Target, urease accessory protein UreE from Sporosarcina: MIVEEVVMNVRDLDSGEFEKRHKEKVYLESAHLMKRIQRVETDHGREIGIRLKNPRDLEAGDILHMDDKNIILIDVLSDDLLVISPRTMLEMGTIAHQLGNRHLPAQFEDKDMLVQYDYLVEELLQEMDIPFKREERKVAKAFRHIGHSHD

Starting minibinder: GRIEIKFKIFPDDGRMIIVVKVEYIDPEDPDEEDRDSVSAAAELSATDTIEEILEKAEKLAKKLLKKLEKIYEEDKKEKKKKN

A model of the two together, with the target as the first chain:
């Protein structure tokens, strides 16, 4: 099966329409969400050739195929994260600047900053006395580097 | 270059899942975004023994290694055509 377009994301599908269909999953590492061209096998052994025509990253919950009885969707493997919860804008600005200087990709949720676990980042957060937690979490989007120095 | 094979086993939606990924790391193209890789998943039975799990993992890894070899050779031919 060749997939050239994402049908929609599960978040935009009526829950009744989702629940009535059999689910077949493609499990991806979060880093592979940015790969628009890849070959994968579902949890049912079905080979899927992903070859997206339009530039976009895949996201957790993206539906690759939907018919009357079946949905094939992306699920993402968990990442080991530092969930950073600064108490003030000064704390957020300080830690974001520090981690940005280290070229660490980040995501932001509400008042939290998410980065992949790094021992040195954990030490920095402890030294700065900035609240954080280490937890395993499925992220919906890939962690991408800003600035595109990719050689 | 090197080949990396990873196994992950985890619960999902009341099932136990194994994911196998095989990836080729080209020392001349170390960019992680452009790596040739293939992956597969399978459901594990609640009654699978450790030996049965390892057999499933081996079967998946062998299949994926053959696929990766084909993809690597195809990518190599495409690069030559562009020159």
């Amino acid at each position: 099966m060749i997939v050239e377009e994402v049908v929609m994301n599960v978040r935009d599908l009526d829950s009744g329409e989702f629940e009535k269909r059999h689910k077949e999953k493609v499990y991806l590492e979060s880093a592979h969400l940015m790969k628009r061209i890849q070959r994968v096998e579902t949890d049912h052994g079905r080979e899927i050739g992903i070859r997206l025509k339009n530039p976009r990253d895949l996201e957790a919950g993206d539906i690759l195929h939907m018919d009357d009885k079946n949905i094939i969707l992306i699920d993402v493997l968990s990442d080991d994260l530092l969930v950073i919860s600064p108490r003030t804008m000064l704390e957020m600005g300080t830690i974001a600047h520090q981690l940005g200087n280290r070229h660490l990709p980040a995501q932001f949720e509400d008042k939290d900053m998410l980065v992949q676990y790094d021992y040195l980042v954990e030490e920095l957060l402890q030294e700065m006395d900035i609240p954080f937690k280490r937890e395993e979490r499925k992220v919906a989007k890939a962690f991408r580097h800003i600035g595109h120095s990719h050689d | 270059g090197r080949i990396e094979i990873k196994f992950k086993i985890f619960p999902d939606d009341g099932r136990m899942i194994i994911v196998v990924k095989v990836e080729y790391i080209d020392p001349e193209d170390p960019d992680e975004e452009d790596r040739d890789s293939v992956s597969a998943a399978a459901e594990l039975s609640a009654t699978d023994t450790i030996e049965e799990i390892l057999e499933k993992a081996e079967k998946l890894a062998k299949k994926l290694l053959k696929k990766l070899e084909k993809i690597y050779e195809e990518d190599k031919k495409e690069k030559k055509k562009k020159n």

All structures and changes in binding described here were predicted by computation, and none was checked by experiment.

## Candidate 1: K21S and S39T

On the binder's second strand, K21 lay against target H32 and formed a salt bridge with target E29. On the third, S39 paired its backbone with target E41. Together, the mutations were predicted to improve on the starting design.

T39 kept the pairing, while S21 largely withdrew and binder K8 picked up a salt bridge to E29. Threonine favors strands and may have steadied this one, though its contribution was not isolated. This candidate became the parent.

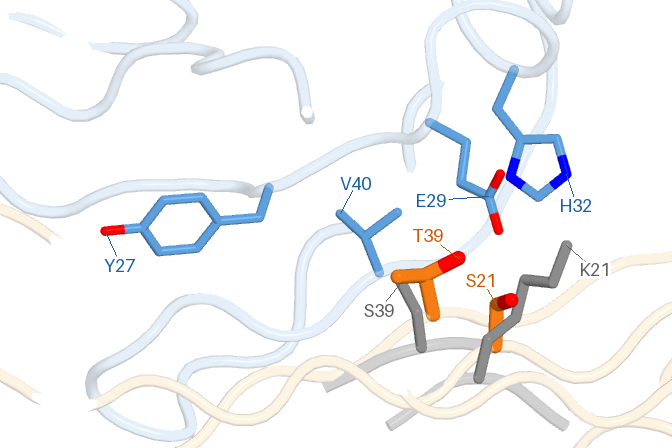
S39T and K21S near target Y27, E29, H32 and V40, with old side chains gray, new ones orange and target residues blue. In every panel, a dashed line is a polar contact in that particular model; some don't hold up in repeat predictions, and the text doesn't count them.

## Candidate 2: S37A and K63R

Binder S37, on the third strand, only grazed target H32, K35 and R39, while K63, in the helix, formed a salt bridge with target E41. The prediction was that the pair left binding about unchanged.

A37 rested against K35 and R63 kept the bridge, although binder K8 lost its link to target E29. Both mutations preserved approximate size and charge, which may explain the tolerance. The parent stayed.

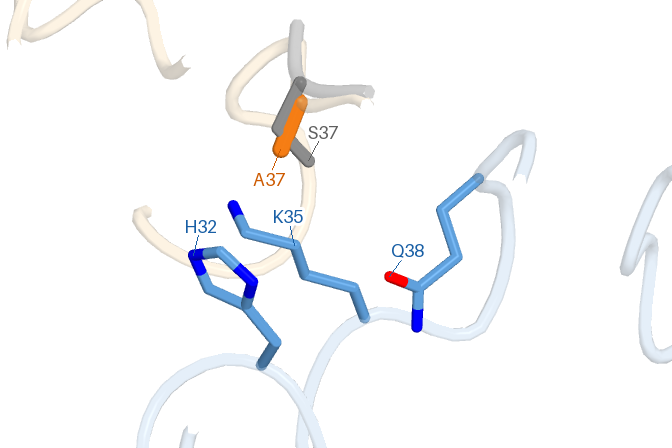
S37A with target H32, K35 and Q38.

## Candidate 3: R15W and I17F

Both second-strand residues touched target Y27, R15 through a hydrogen bond and I17 through packing. R15 also formed a salt bridge with target D43. As far as predicted binding went, the mutations were highly detrimental.

The complex could not be modelled reliably, so the new contacts were unknown. Tryptophan cannot replace arginine's charge, and the added rings may have crowded Y27.

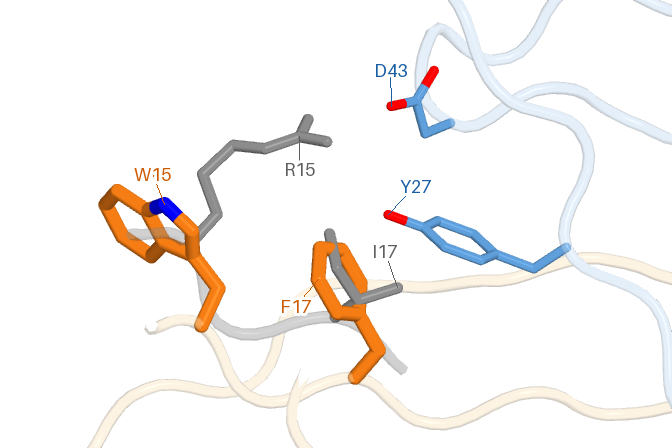
I17F and R15W with target Y27 and D43.

## Candidate 4: V38L and E74K

Binder V38, on the third strand, brushed target R39, and E74, in the helix, formed a salt bridge with that arginine. This candidate was flagged as probably looser than the parent.

L38 remained marginal, and K74 found no lasting partner. Reversing the charge near R39 could have cost an attraction, though leucine also suits strands less well than valine.

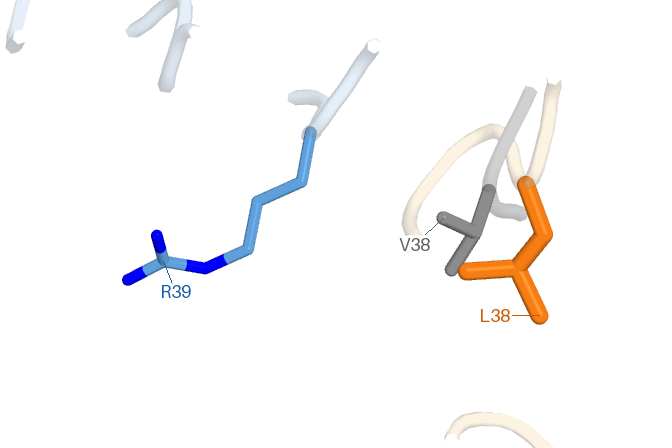
V38L beside target R39.

## Candidate 5: T39H and K67N

Binder T39 paired its backbone with target E41, and K67 reached from the helix to form salt bridges with target E41 and E47. For this variant, predicted affinity declined.

H39 kept the pairing, extended it to target R39 and contacted target L28, H32 and V40. However, N67 scarcely reached E47, and binder E74 lost its bridge to R39. The lost charge pairs may have outweighed the added packing, or histidine may have fitted poorly.

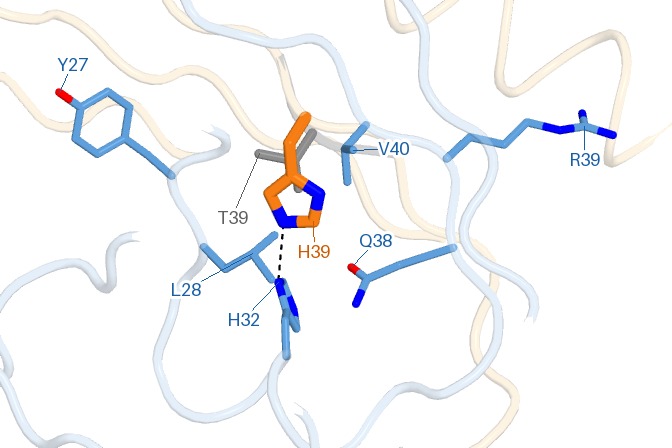
T39H among target Y27, L28, H32, Q38, R39 and V40.

## Candidate 6: D34N and K63R

Binder D34, in the loop before the third strand, lightly touched target K35, while K63 formed its salt bridge with target E41. The computed result was better than the parent's.

Both positions kept much the same contacts. Elsewhere, binder K8 traded its bridge to target E29 for a hydrogen bond to the backbone of target S78, and binder S21 hydrogen-bonded to E29. K63R had brought no gain alongside S37A, so D34N or the combination may have mattered, but the contacts gave no clear reason. Both mutations were carried forward.

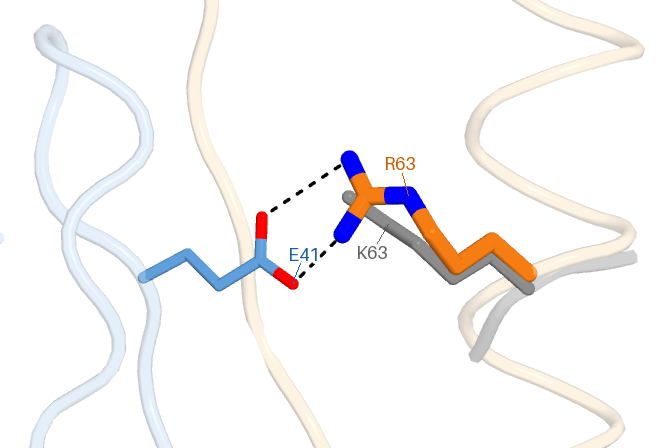
K63R beside target E41.

## Candidate 7: S37H and R63V

Binder S37 skimmed target H32, K35, Q38 and R39, and R63 held the salt bridge to target E41. These mutations were expected to weaken binding greatly.

H37 packed against H32, K35 and Q38 and hydrogen-bonded to Q38, but V63 lost touch with the target. Binder K6 and S21 lost their bonds to target E29, and binder T39 its backbone bond to R39. Valine cannot pair with a carboxylate, and the larger histidine may have displaced the strand.

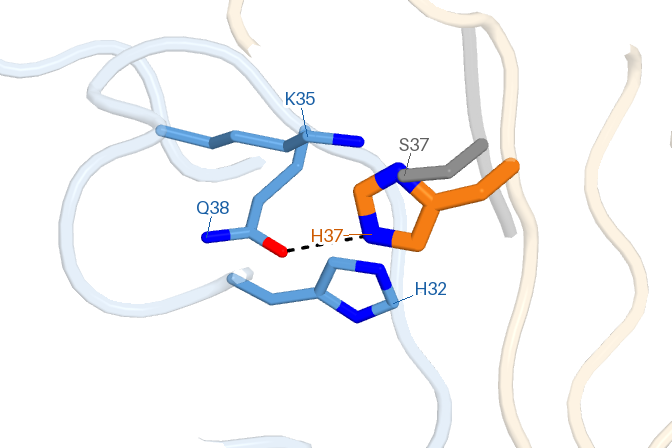
S37H against target H32, K35 and Q38.

## Candidate 8: N34D and A40M

Binder N34 sat at the fringe of target K35, and A40, on the third strand, lay against target E41. For modelled binding, the pair was very harmful.

The restored D34 stayed peripheral and M40 still touched E41, but binder T39 lost its backbone bond to target R39. Methionine may have been too bulky beside the paired strands, although undoing D34N could also have contributed.

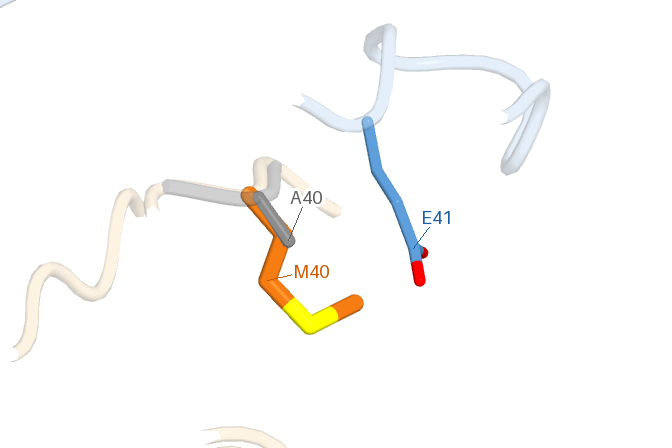
A40M beside target E41.

## Candidate 9: K6R and N34W

Binder K6, on the first strand, formed a salt bridge with target E29, while N34 had little contact with target K35. The models marked this candidate as likely to bind less tightly than the parent.

R6 hardly reached E29, and W34 leaned on target R36. Binder K8 bridged to E29 instead, while binder S21 lost its bond there and binder E33 its backbone bond to K35. Keeping a positive charge apparently did not preserve the geometry.

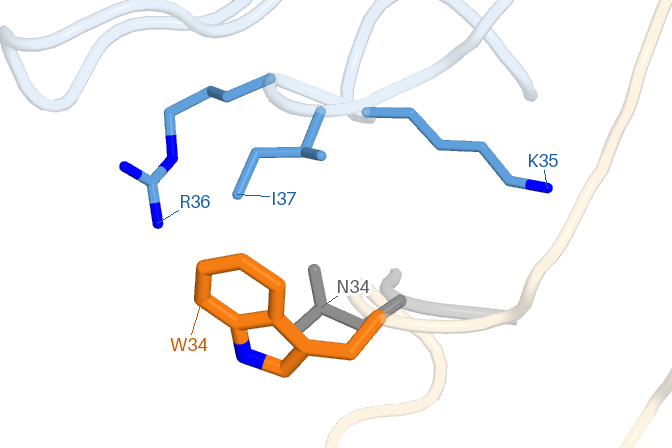
N34W near target K35, R36 and I37.

## Candidate 10: K6N and T39M

Binder K6 paired with the charge of target E29, and T39 made backbone hydrogen bonds with target R39 and E41. Computed affinity fell for this variant.

N6 made no persistent contact. M39 packed against target L28 and H32 but lost the backbone bonds. As with histidine, a larger residue at 39 added packing in a candidate that fared worse, suggesting that filling this space was not enough. Each time, however, a lysine had also been removed.

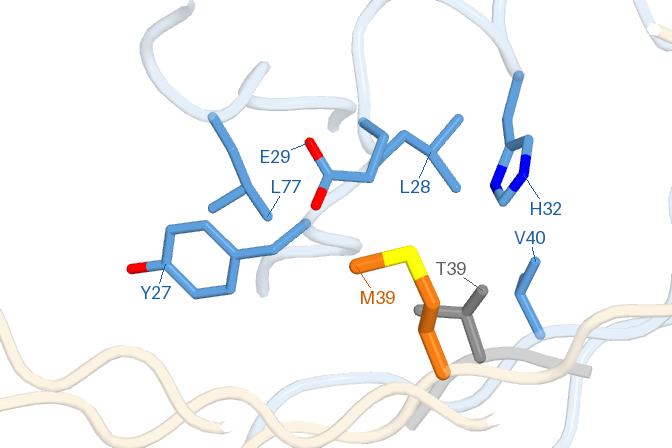
T39M among target Y27, L28, E29, H32, V40 and L77.

## Candidate 11: F10Y and I17V

Binder F10, on the first strand, packed against target Y27 and L77, and I17 also touched Y27. The predicted outcome was far worse than the parent's.

Y10 left Y27 and hydrogen-bonded to the backbone of target S78, which binder K8 released. V17 still reached Y27 with a smaller side chain. These conservative mutations plausibly thinned the hydrophobic cover over the target's ring.

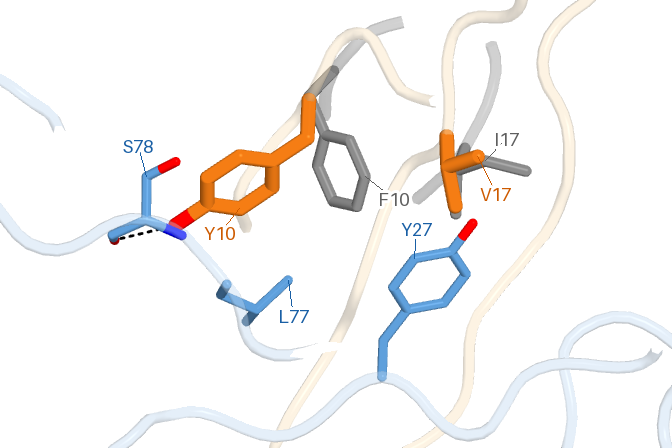
F10Y and I17V with target Y27, L77 and S78.

## Candidate 12: E33I and R35K

In the binder's loop, E33 touched target M34 and formed a salt bridge with target R144. Both E33 and R35 made backbone hydrogen bonds with target K35. The calculations suggested much weaker binding.

I33 merely grazed target H148 and H150, and the binder's new lysine made only faint contact with target K35. Losing the acidic anchor may have let the loop drift, taking the backbone bonds with it.

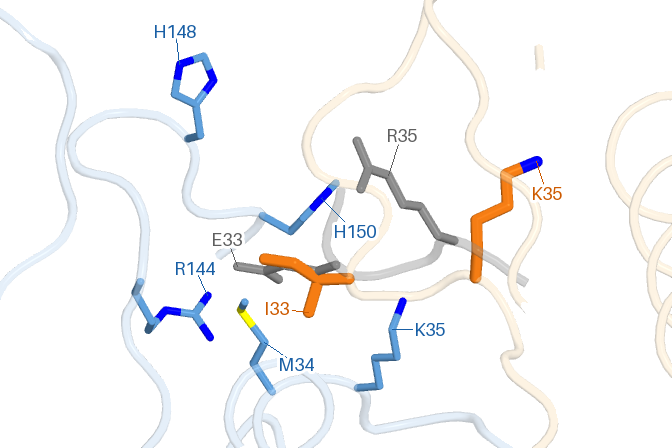
E33I and R35K with target M34, K35, R144, H148 and H150.

## Candidate 13: E23M and E33M

Binder E23, on the second strand, brushed target H32, while E33 engaged target M34, K35 and R144. In terms of predicted binding, the mutations were severely detrimental.

M23 packed against H32, but M33 had no stable contact, and binder K6 and S21 lost their bonds to target E29. As with isoleucine, a nonpolar residue at 33 failed to reproduce glutamate's interactions, suggesting that its charge mattered.

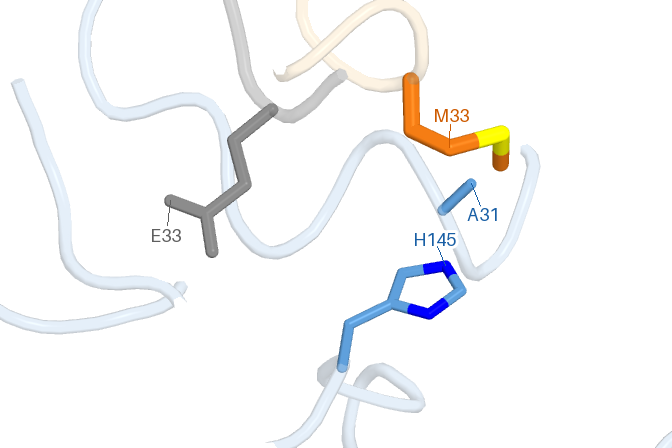
E33M near target A31 and H145, with the old binder superimposed on the new pose.

## Candidate 14: V19A and D36V

Binder V19, on the second strand, packed against target Y27 and L77, and loop residue D36 lay just within reach of target K35. This pair was flagged as probably far looser than the parent.

A19 touched only L77, and V36 disengaged. Binder E33 lost target M34 and R144, and binder T39 lost its backbone bond to target R39. Alanine may have left a gap over Y27, while valine may have reshaped the loop.

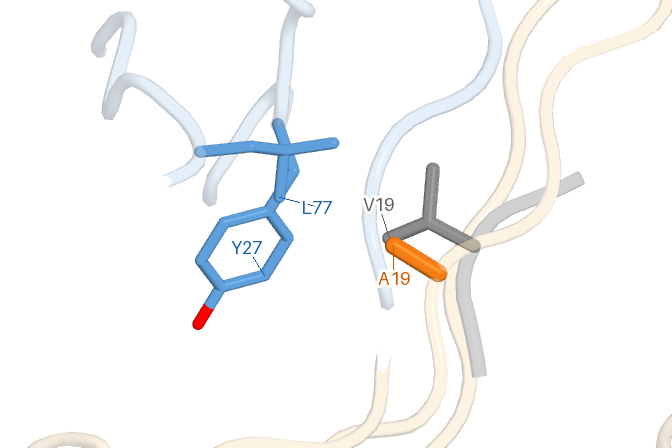
V19A with target Y27 and L77.

## Candidate 15: R35D and R63H

Binder R35 made a backbone hydrogen bond with target K35, and R63 formed a salt bridge with target E41. The variant's modelled affinity dropped.

Despite its complementary charge, D35 had little contact with K35. Binder E33 also lost its backbone bond to that lysine, although binder E23 gained a salt bridge there. H63, usually uncharged, offered E41 only a hydrogen bond. Either the looser loop or the lost charge pair could have been responsible.

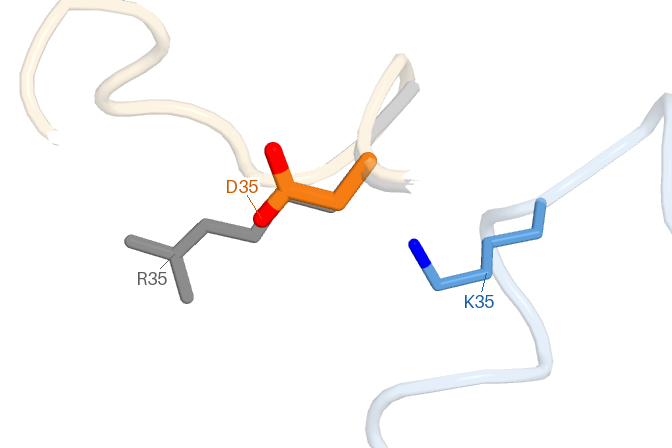
R35D beside target K35.

## Candidate 16: S37D and I71M

Binder S37 lightly contacted target H32, K35, Q38 and R39, while I71, in the helix, packed against R39. The computed result was much worse than the parent's.

D37 hydrogen-bonded to H32 and formed a salt bridge with K35, but M71 lost the target. As with S37H, binder K6 and S21 lost their bonds to target E29. New interactions at 37 may have shifted the binder at the expense of existing ones, though the lost helix packing could also have mattered.

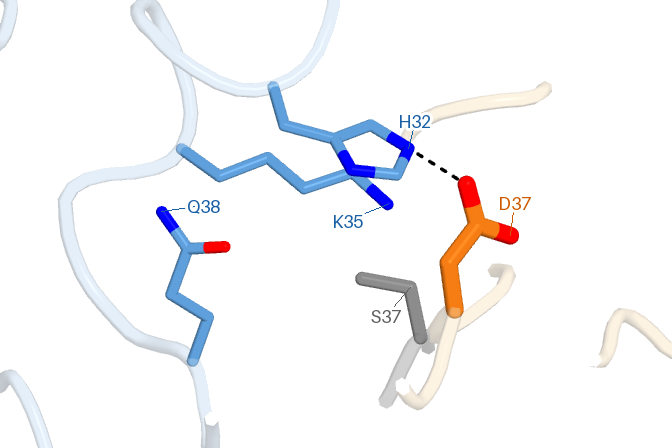
S37D with target H32, K35 and Q38.

## Candidate 17: E32P and R35W

In the binder's loop, E32 grazed target H145, and R35 made its backbone hydrogen bond with target K35. These mutations were predicted to strengthen binding.

W35 kept that bond, which lysine and aspartate had not, and P32 made a backbone bond to K35 as binder E33 lost its own. Binder E23 gained a salt bridge to K35, and binder S37 packed against it. Proline may have stiffened the loop in a useful shape, though neither mutation was tested alone. This candidate became the parent.

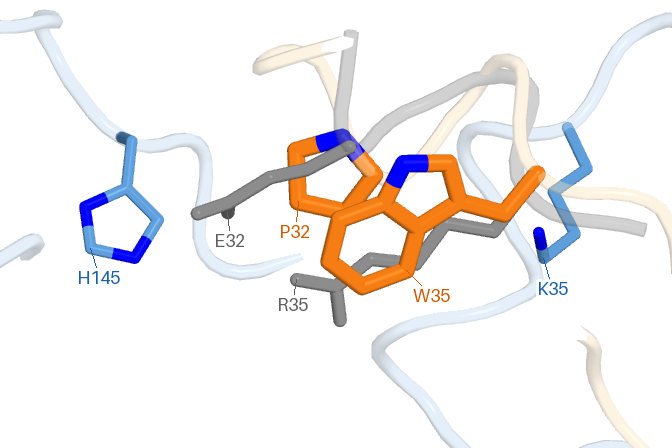
E32P and R35W near target K35 and H145.

## Candidate 18: D12R and E43D

Binder D12, on the first strand, formed a salt bridge with target K25 and both packed against and hydrogen-bonded to target Y27, but lay near the like-charged target D75. Binder E43, on the third strand, brushed target D43. For predicted binding, the pair was strongly detrimental.

R12 formed a salt bridge with D75, but lost the hydrogen bond to Y27 and approached the positive target residues K25 and K138. The binder's shortened residue 43 lost contact. Although binder D13 picked up K25, the reversal probably exchanged one repulsion for a worse one.

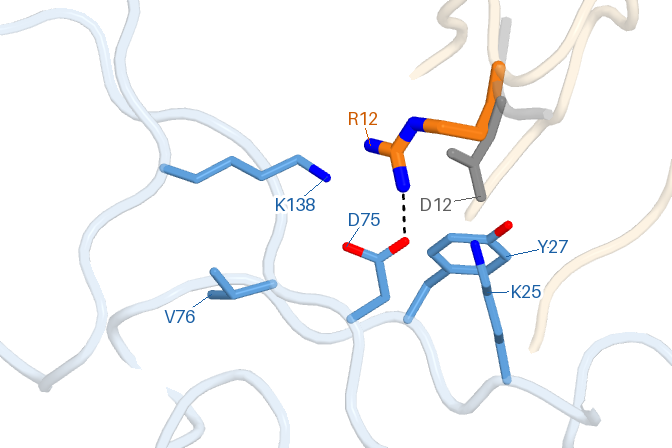
D12R among target K25, Y27, D75, V76 and K138.

## What the target wants from a binder

Candidate 17 was the best overall, carrying K21S, E32P, D34N, R35W, S39T and K63R. Its interface was modelled with confidence, and it was predicted to bind far better than the starting design.

Final sequence: GRIEIKFKIFPDDGRMIIVVSVEYIDPEDPDPENWDSVTAAAELSATDTIEEILEKAEKLAKRLLKKLEKIYEEDKKEKKKKN

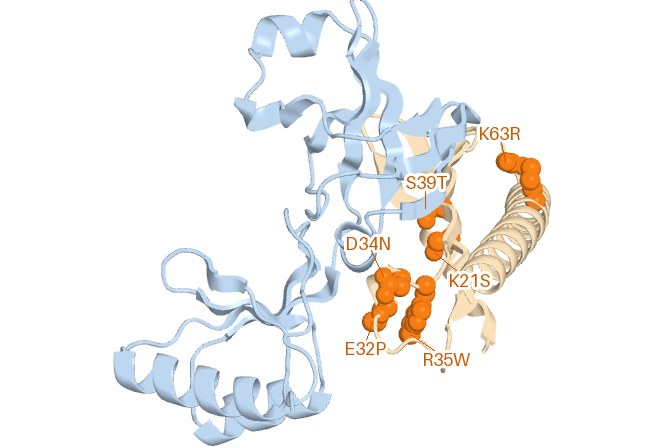
The final complex, with the target pale blue, the binder pale orange and side chains that differ from the start as orange spheres.

Because mutations came in pairs, preferences at single positions remain inferences. The predictions favored close hydrophobic packing by binder F10, I17 and V19 over target Y27 and L77. They also favored a third strand paired with the backbone of target R39 and E41, with compact side chains at binder positions 37, 39 and 40 and with I71 resting on R39.

Around this center, the favored designs matched the target's charges: binder K6 with E29, D12 with K25, R15 with D43, R63 with E41, K67 with E41 and E47, and E33 with R144. Target K35 was best held by backbone bonds from the loop bearing P32 and W35, supported by binder E23.

The models argued against resizing the residues around target Y27, adding bulk to the paired strand, and removing or reversing established charge pairs. New contacts seldom made up for the loss of those already holding the binder in place.